# Fitting a minibinder to an EpsF homolog

A tyrosine stood out among the isoleucines of the last helix of the target, a probable glucosyltransferase EpsF homolog from Geomicrobium, possibly represented here by a single domain. The binder was an 84-residue miniprotein. All structures and effects on binding below came from a structure prediction model and were presumably reasonable guesses, but none was measured.

Target: MILVVLGTQELPFTRLLEQVNNLKEKGVIEEEIIVQNGHTPADQFAHLNATPFFSYDEMSELYDQASVIISHGGTGSLITGIKKNKPVIAVARLSQHGEHNDDHQTEIVAQFKETEHIIASDSLEEDIKRAFAGFKPAPYESGQTQIITMIRNYINNI

Starting binder: SVQQIIDGGRLFLDAVRRYGTPEEIRQAEAAVARIEAALRAGNKRRARDLLAQFLLDAARNDSVAFNVRPPFAKLIREQEEANQ

Here is the predicted structure of the unmutated complex.
């Protein structure tokens, strides 16, 4: 099963759903596809099983069942897949396509790509092949120690 | 300075409002209200201690911690430059 996660952004991410639906139609994707589509209309896509929102427990089970995660560039959805040791393909929402108010998701995706935690999408068809060929995410090390040190230093200098 | 307490509190509250759960947001707003009350009472030491508690609690959320780090580093750098 492939899980597609669009998050909670109100602006549509139809571009990603179109790409995934086309790959299923062409037979490139043989796996079942479950979509958390949020506010993006999905009824026009015949090959997608879409639900706008899942409960926390439902999402956790879907992440566990997934062989591959295809996600927008939200930190919550990316970190969830990384912590579960799943191959994550990240597709950043872009302001030029009306998918987000800014391009901050490109920065998030670039950071996780640099640390080898995710596949930053360039060509979704090829990225899916990489994920199924056994992309192994680097172990996630929380930035907690760094932020705690920064906080303590900030407080000490008040 | 009192301004450092205000700036740090506002930065992390904004991050919690964007990335936190509804419960985390409620807790953050209550924490900031207590910091503000301490500042109004002239108790800078208590406000600083409450700020420390709030910032550490907020950073337990991975998305908050990840997203707050770059603008927090900028705030710290600006503070250091102002003190030179």
């Amino acid at each position: 099963m492939i899980l597609v996660v669009l998050g909670t952004q109100e602006l549509p991410f139809t571009r990603l759903l179109e790409q995934v639906n086309n790959l299923k139609e062409k037979g490139v994707i043989e796996e079942e596809i479950i979509v958390q589509n949020g506010h993006t209309p999905a009824d026009q896509f015949a090959h997608l099983n879409a639900t706008p929102f899942f409960s926390y427990d439902e999402m956790s089970e879907l992440y566990d069942q997934a062989s591959v995660i295809i996600s927008h560039g939200g930190t919550g959805s990316l970190i969830t897949g990384i912590k579960k040791n799943k191959p994550v393909i990240a597709v950043a929402r872009l302001s030029q396509h009306g998918e987000h108010n800014d391009d901050h998701q490109t920065e998030i995706v670039a950071q996780f790509k640099e640390t080898e935690h995710i596949i930053a999408s360039d060509s979704l068809e090829e990225d899916i092949k990489r994920a199924f060929a056994g992309f192994k995410p680097a172990p996630y090390e929380s930035g907690q120690t760094q932020i705690i040190t920064m906080i303590r230093n900030y407080i000490n200098n008040i | 300075s009192v301004q450092q307490i205000i700036d740090g509190g506002r930065l992390f509250l904004d991050a919690v409002r964007r990335y936190g759960t509804p419960e985390e947001i409620r807790q953050a707003e209550a924490a900031v209200a207590r910091i503000e009350a301490a500042l109004r009472a002239g108790n800078k030491r208590r406000a600083r201690d409450l700020l420390a508690q709030f910032l550490l609690d907020a950073a337990r959320n991975d998305s908050v911690a990840f997203n707050v780090r770059p603008p927090f580093a900028k705030l710290i750098r600006e503070q250091e430059e102002a003190n030179q």

That tyrosine, Y154, lay against L75, F72, I76 and Q79 of the binder's helix 4. Binder helices 1 and 3 covered the target's I148, I151, I155 and I158. At the other end of the site, binder D62, S63, F66 and N67 met a patch around target T75, I79, K83, H104 and F112. Each mutant was compared with the parent sequence, meaning the best design up to that point.

## L56E/N67H/I76Y

This triple mutant was predicted to improve binding and became the parent sequence. In helix 3, L56 had touched target I148 and I151, whereas E56 kept I148 and formed a salt bridge with R152. In helix 4, H67 retained asparagine's hydrogen bond to target T75, lost the one to H104, and rested against H104 and I108. Y76 added target N153 to the isoleucine's contacts with M150 and Y154. Each new side chain plausibly suited a border between greasy and polar surface, but their contributions could not be separated.

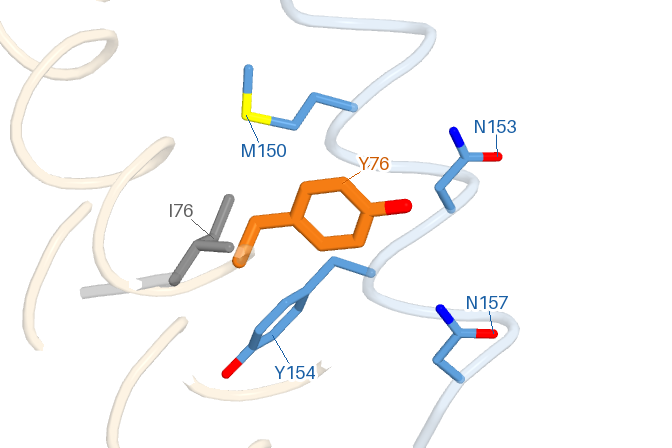
I76Y beside target M150, N153, Y154 and N157, with the old side chain gray, the new one orange and target residues blue. Dashes in these pictures mark polar contacts in a single prediction; the text goes by what most predictions agree on, which may be fewer bonds.

## I5V/H67S

With I5V/H67S the modelled interface deteriorated sharply, and the parent sequence stayed. No reliable pose emerged. I5 in helix 1 had covered target I158, and H67 had spanned T75, H104 and I108. Both replacements were smaller, so contact may have been lost at both ends of the site.

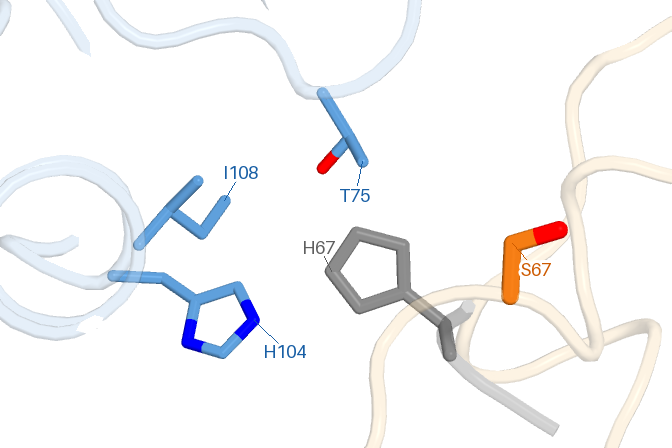
H67S, overlaid on the parent's pose, with target T75, H104 and I108.

## F72M/Y76R

Predicted binding was about the same for F72M/Y76R, which was not kept. M72 preserved the phenylalanine's contacts with target M150, I151 and Y154 and also reached I147. R76 stayed against N153 and Y154 but gave up M150. A flexible hydrophobic chain could apparently stand in for the ring at 72.

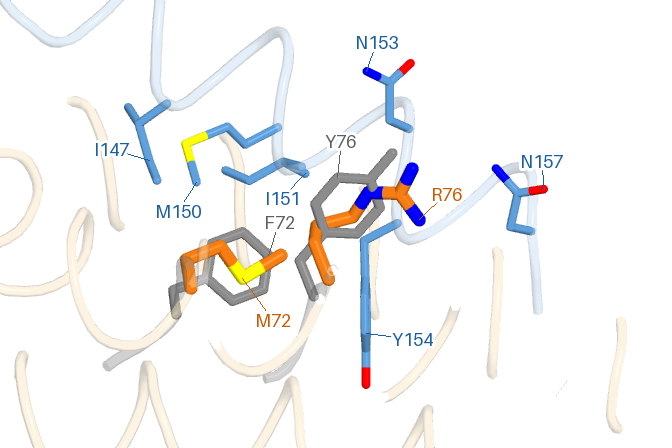
F72M/Y76R among target I147, M150, I151, N153, Y154 and N157.

## A73R

A73R left the modelled interaction essentially unchanged and was set aside. Alanine and arginine both touched target M150 from helix 4. The added charge found no partner, which suggested that this position had room for a long side chain but little use for one.

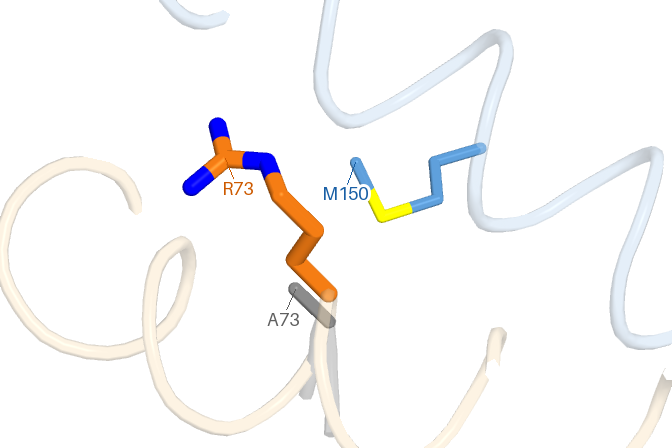
A73R next to target M150.

## V68D/R69Y

A large impairment of binding was predicted for V68D/R69Y, and the pair was dropped. The model could not place the binder with confidence. In the parent sequence, these helix 4 residues only grazed the target, V68 at I147 and R69 at G143, Q146 and I147. A carboxylate beside an isoleucine or a rigid ring in place of arginine could have been costly, but such light contacts did not settle the cause.

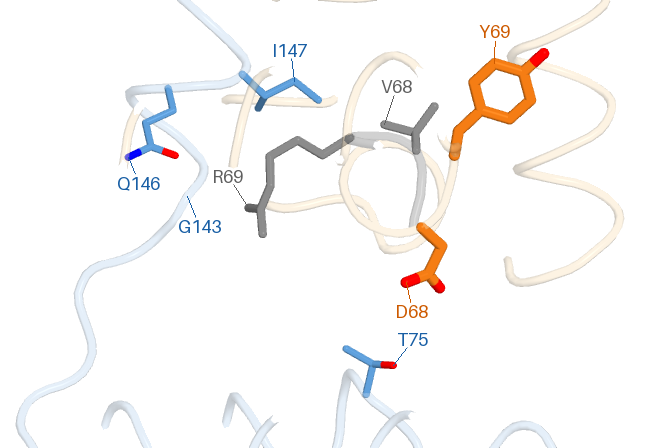
V68D/R69Y, overlaid on the parent's pose, with target T75, G143, Q146 and I147.

## S1Q/A59I

The modelled interaction got stronger with S1Q/A59I, and both substitutions were carried forward. Residue 1 merely brushed target I158 before and after. In helix 3, A59 had offered a backbone hydrogen bond to target Q144, while I59 nestled against Q144, I147, I148 and I151. Filling this hydrophobic space was the likelier explanation, although it was not tested alone. Binder Y76 also gained a hydrogen bond to target N153.

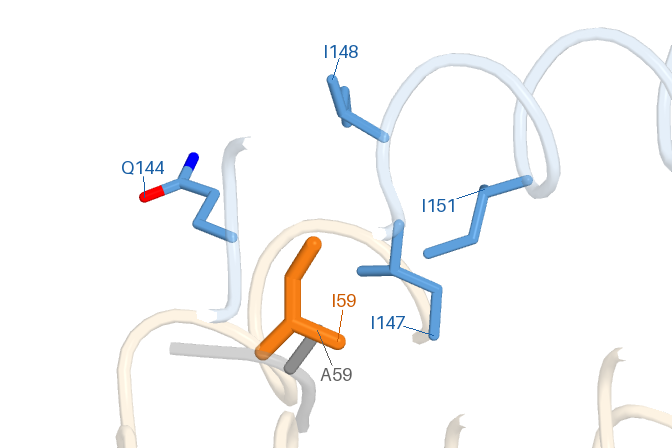
A59I with target Q144, I147, I148 and I151.

## A65L

On this background A65L was predicted to impair binding severely, and it was not retained. A65 in helix 4 had sat just within reach of target G143, Q144 and I147. The leucine only skimmed I147, and the whole binder shifted. Binder R18 picked up target H104 and E107, but I59 lost its packing with Q144 and I147, and E56 left I148. The extra bulk seemed not to fit this arrangement.

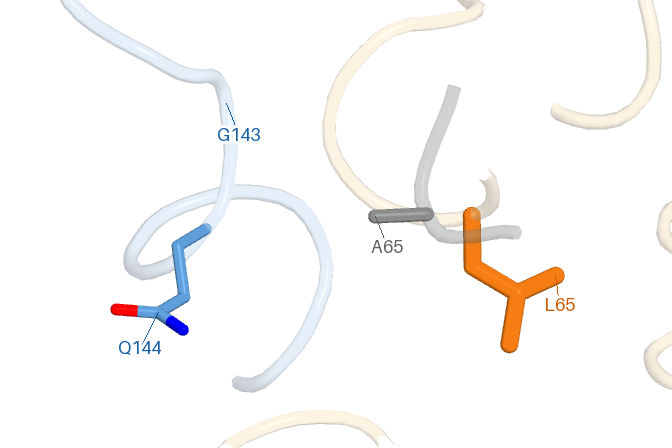
A65L near target G143 and Q144.

## R18H/F72M

R18H/F72M made no appreciable difference to the modelled interface, so the parent sequence stood. Neither residue at 18, in helix 1, held a steady target contact. M72 kept target I147, M150 and Y154 but lost I151. Methionine again looked like an adequate substitute with no advantage.

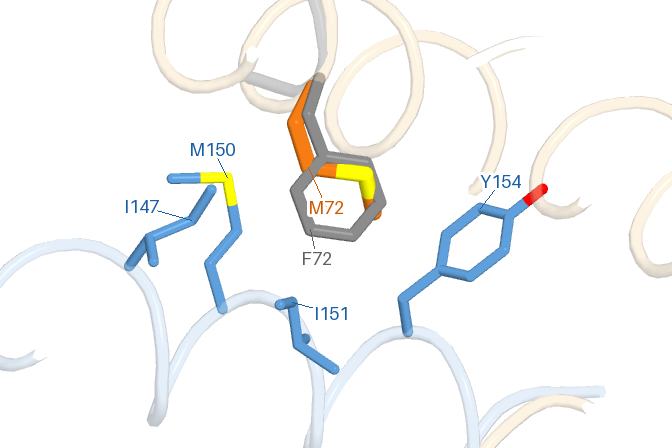
F72M against target I147, M150, I151 and Y154.

## L51M/R69Y/Y76R

The modelled interaction got much weaker with L51M/R69Y/Y76R, which was discarded. It had no trustworthy pose. L51 in helix 3 had contacted target I155, R69 had lain along Q146 and I147, and Y76 had covered M150, N153 and Y154. Y76R had been tolerated in another combination, while R69Y had now appeared in two severe losses. That made the tyrosine at 69 a suspect, without proof.

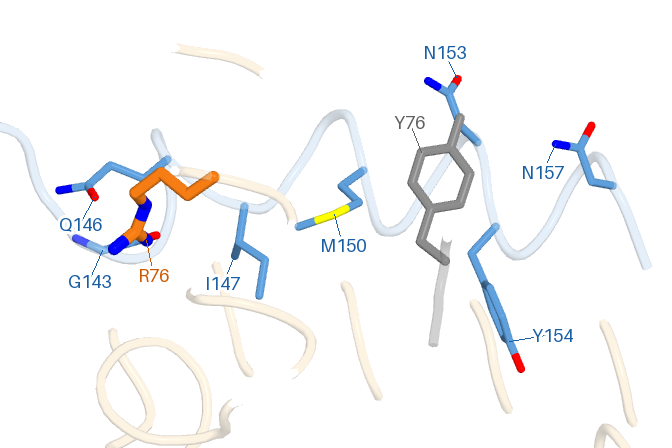
Y76R, overlaid on the parent's pose, with target residues including M150, N153, Y154 and N157.

## R48K

The conservative R48K was predicted to be neutral and was not adopted. Like arginine, the lysine in helix 3 lay across target I155 and I158, and it added a hydrogen bond to the I158 backbone. The hydrocarbon stem common to both probably mattered more than the charged tip.

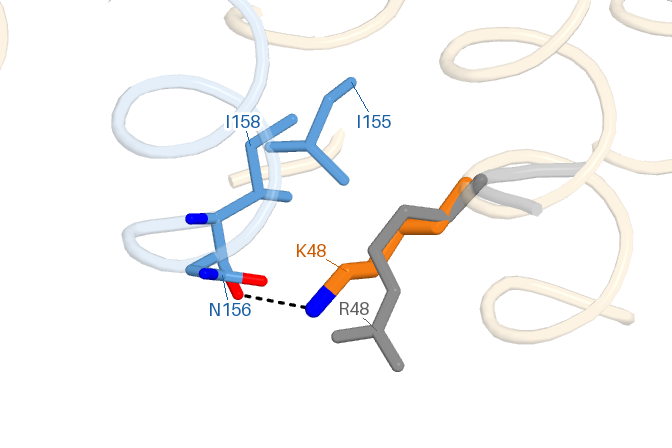
R48K with target I155, N156 and I158.

## H67Q/L75F

For H67Q/L75F the modelled interface deteriorated greatly, and neither substitution was kept. Q67 still hydrogen-bonded to target T75 but lacked the histidine's packing against T75 and I108. F75 touched target Y154 as leucine had, yet binder F72 lost M150 and Y154, and F12 lost I151. The larger residue at 75 may have crowded its neighbours away, or the missing ring at 67 may have loosened the fit.

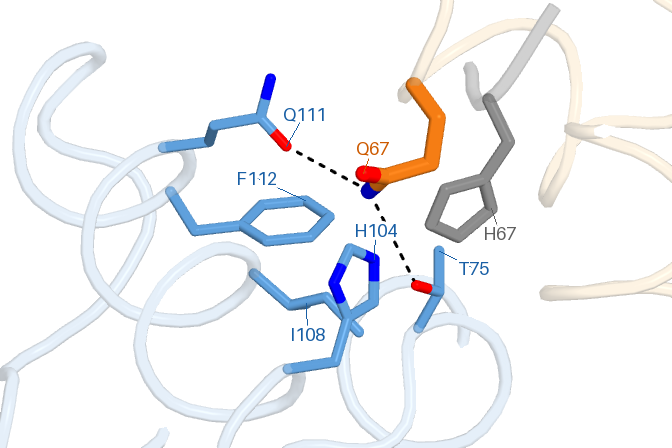
H67Q with target T75, H104, I108, Q111 and F112.

## D7E/A73S

D7E/A73S was predicted to impair binding heavily, leaving the parent sequence in place. No convincing complex was obtained. D7 in helix 1 had only glancing contact with target Y154, and A73 had touched M150. These contacts did not explain so large a loss, especially as arginine had been tolerated at 73.

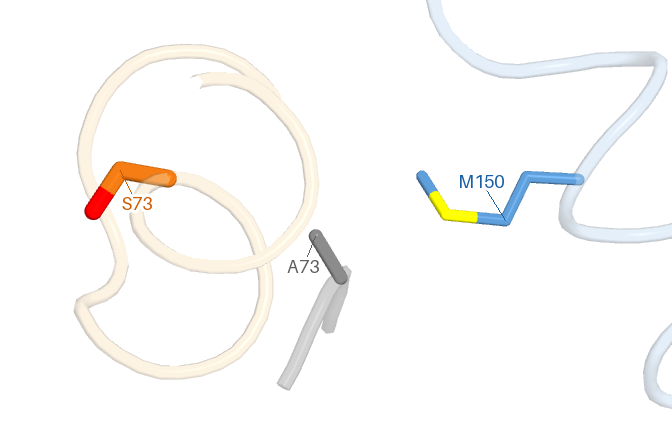
A73S, overlaid on the parent's pose, beside target M150.

## F66M/F72R

The modelled interaction became far weaker with F66M/F72R, and the mutant was abandoned. Its pose was uncertain. Both phenylalanines of helix 4 were gone: F66 had rested on target T75 and F112, and F72 on I147, M150, I151 and Y154. Burying a charge at 72, where uncharged methionine had been accepted, was a plausible cause, though the loss of the ring at 66 could also have contributed.

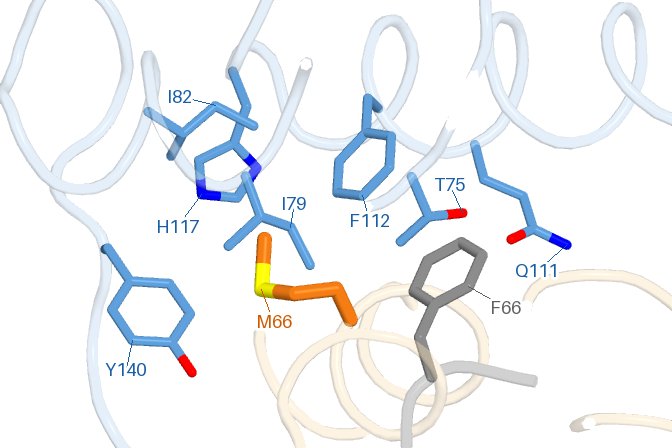
F66M with target residues including T75, I79, Q111 and F112.

## H67L/Q79R

Predicted binding fell steeply for H67L/Q79R, which went no further. The binder found no dependable placement. Leucine could not make the hydrogen bond from H67 to target T75. Binder Q79, late in helix 4, had bonded to the backbone of target Y154 and touched N157, a fit that the longer arginine might not reproduce. Either change could have been responsible.

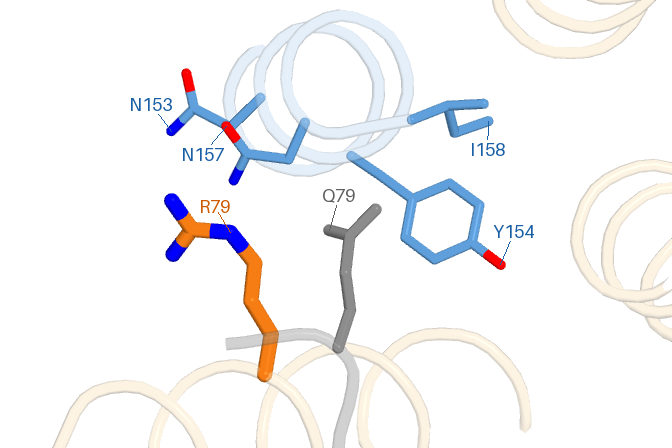
Q79R, overlaid on the parent's pose, with target N153, Y154, N157 and I158.

## Q4I/I59M/Q79L

Q4I/I59M/Q79L was predicted to impair binding, and the parent sequence was retained. I4 in helix 1 kept the backbone hydrogen bond to target Y154 and added packing against Y154 and N157. However, M59 held only I147, losing the isoleucine's contacts with Q144, I148 and I151, and L79 lost the glutamine's hydrogen bond to the Y154 backbone. These losses apparently outweighed the gains.

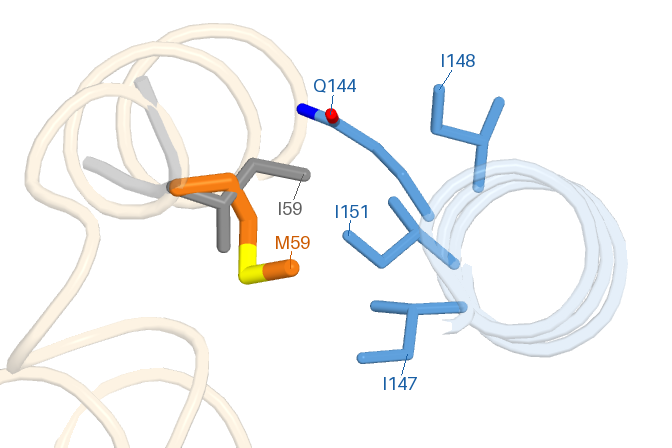
I59M with target Q144, I147, I148 and I151.

## A52E/S63A

The modelled interface improved with A52E/S63A, which became the parent sequence. E52 in helix 3 touched target I155, as alanine had. A63 in helix 4 stayed against target T75 but gave up the serine's hydrogen bond to the G76 backbone. The contacts offered no clear reason for the gain. Alanine's preference for helices, or a negative charge near target R152, might have helped.

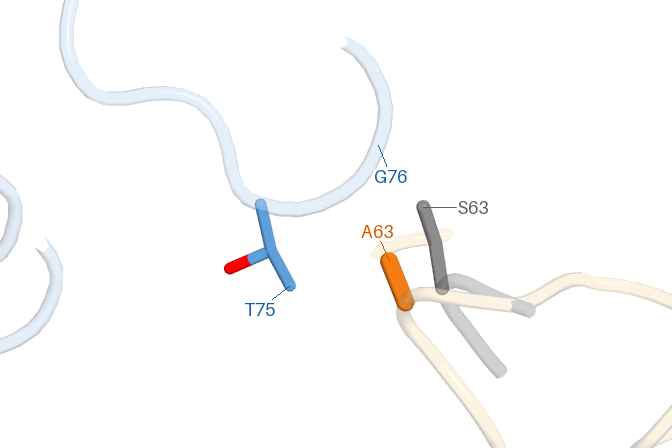
S63A next to target T75 and G76.

## Q1V/L55Y/D62Y

A major loss of binding was predicted for Q1V/L55Y/D62Y, and it was rejected. The model settled on no credible pose. Q1 had hardly contacted the target, but L55 in helix 3 had sat against I151. D62 in helix 4 had touched target I79, paired with K83 and hydrogen-bonded to Q144. The tyrosines added bulk at both places and removed the salt bridge, and either effect could have disrupted the fit.

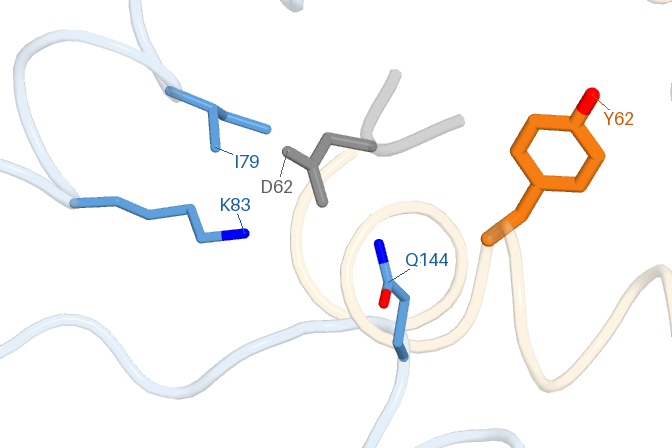
D62Y, overlaid on the parent's pose, with target I79, K83 and Q144.

## A65L with E52 and A63 present

This time A65L made the modelled interaction stronger, and it was kept. Where alanine had only skirted the target, leucine settled against S142, Q144 and I147. Binder E52 gained a salt bridge to target R152, and R18 gained one to D102. E56 moved from I148 to I151, while I59 lost I151 and its backbone hydrogen bond to Q144. The two A65L mutants differed only by A52E/S63A, so that pair presumably let the binder accommodate the leucine.

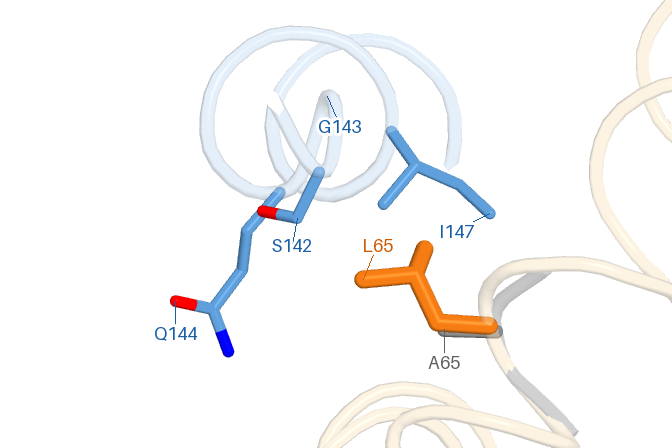
A65L with target S142, G143, Q144 and I147.

## The resulting design

The last mutant was the best overall, with a confidently modelled interface and far better predicted binding than the start. It carried S1Q/A52E/L56E/A59I/S63A/A65L/N67H/I76Y.

Final binder: QVQQIIDGGRLFLDAVRRYGTPEEIRQAEAAVARIEAALRAGNKRRARDLLEQFLEDAIRNDAVLFHVRPPFAKLYREQEEANQ

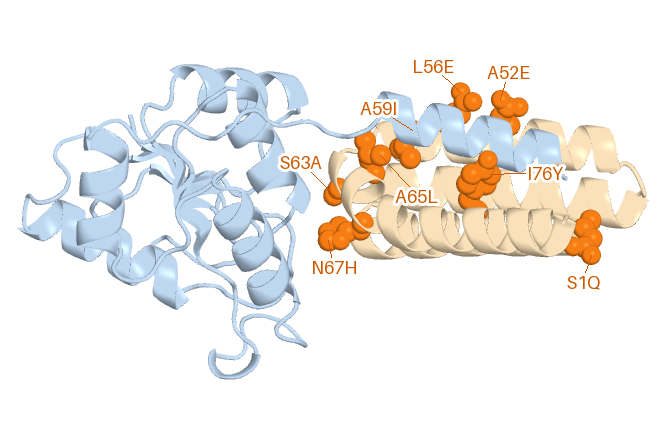
The whole final complex, with the target pale blue, the binder pale orange and side chains that differ from the start as orange spheres.

## What this target wants

The predictions favored hydrophobic cover along target I147, I148, M150, I151, Y154 and I155. On the binder, that meant isoleucine at 59, phenylalanine or methionine at 72, leucines at 51, 55 and 75, and an arginine or lysine stem at 48. Leucine at 65 was favored only with E52 and A63 present.

Around this core, the favored designs placed glutamates at 52 and 56 against target R152, and Y76 and Q79 beside target Y154. At the second patch they kept D62 opposite target K83, F66 against F112, and H67 both bonding to T75 and touching I108.

The predictions disfavored mutants with a charge at 68 or 72, an aromatic ring at 55, 62, 69 or 75, or a replacement for H67. Those substitutions all came in combinations, so each remained a caution rather than a rule.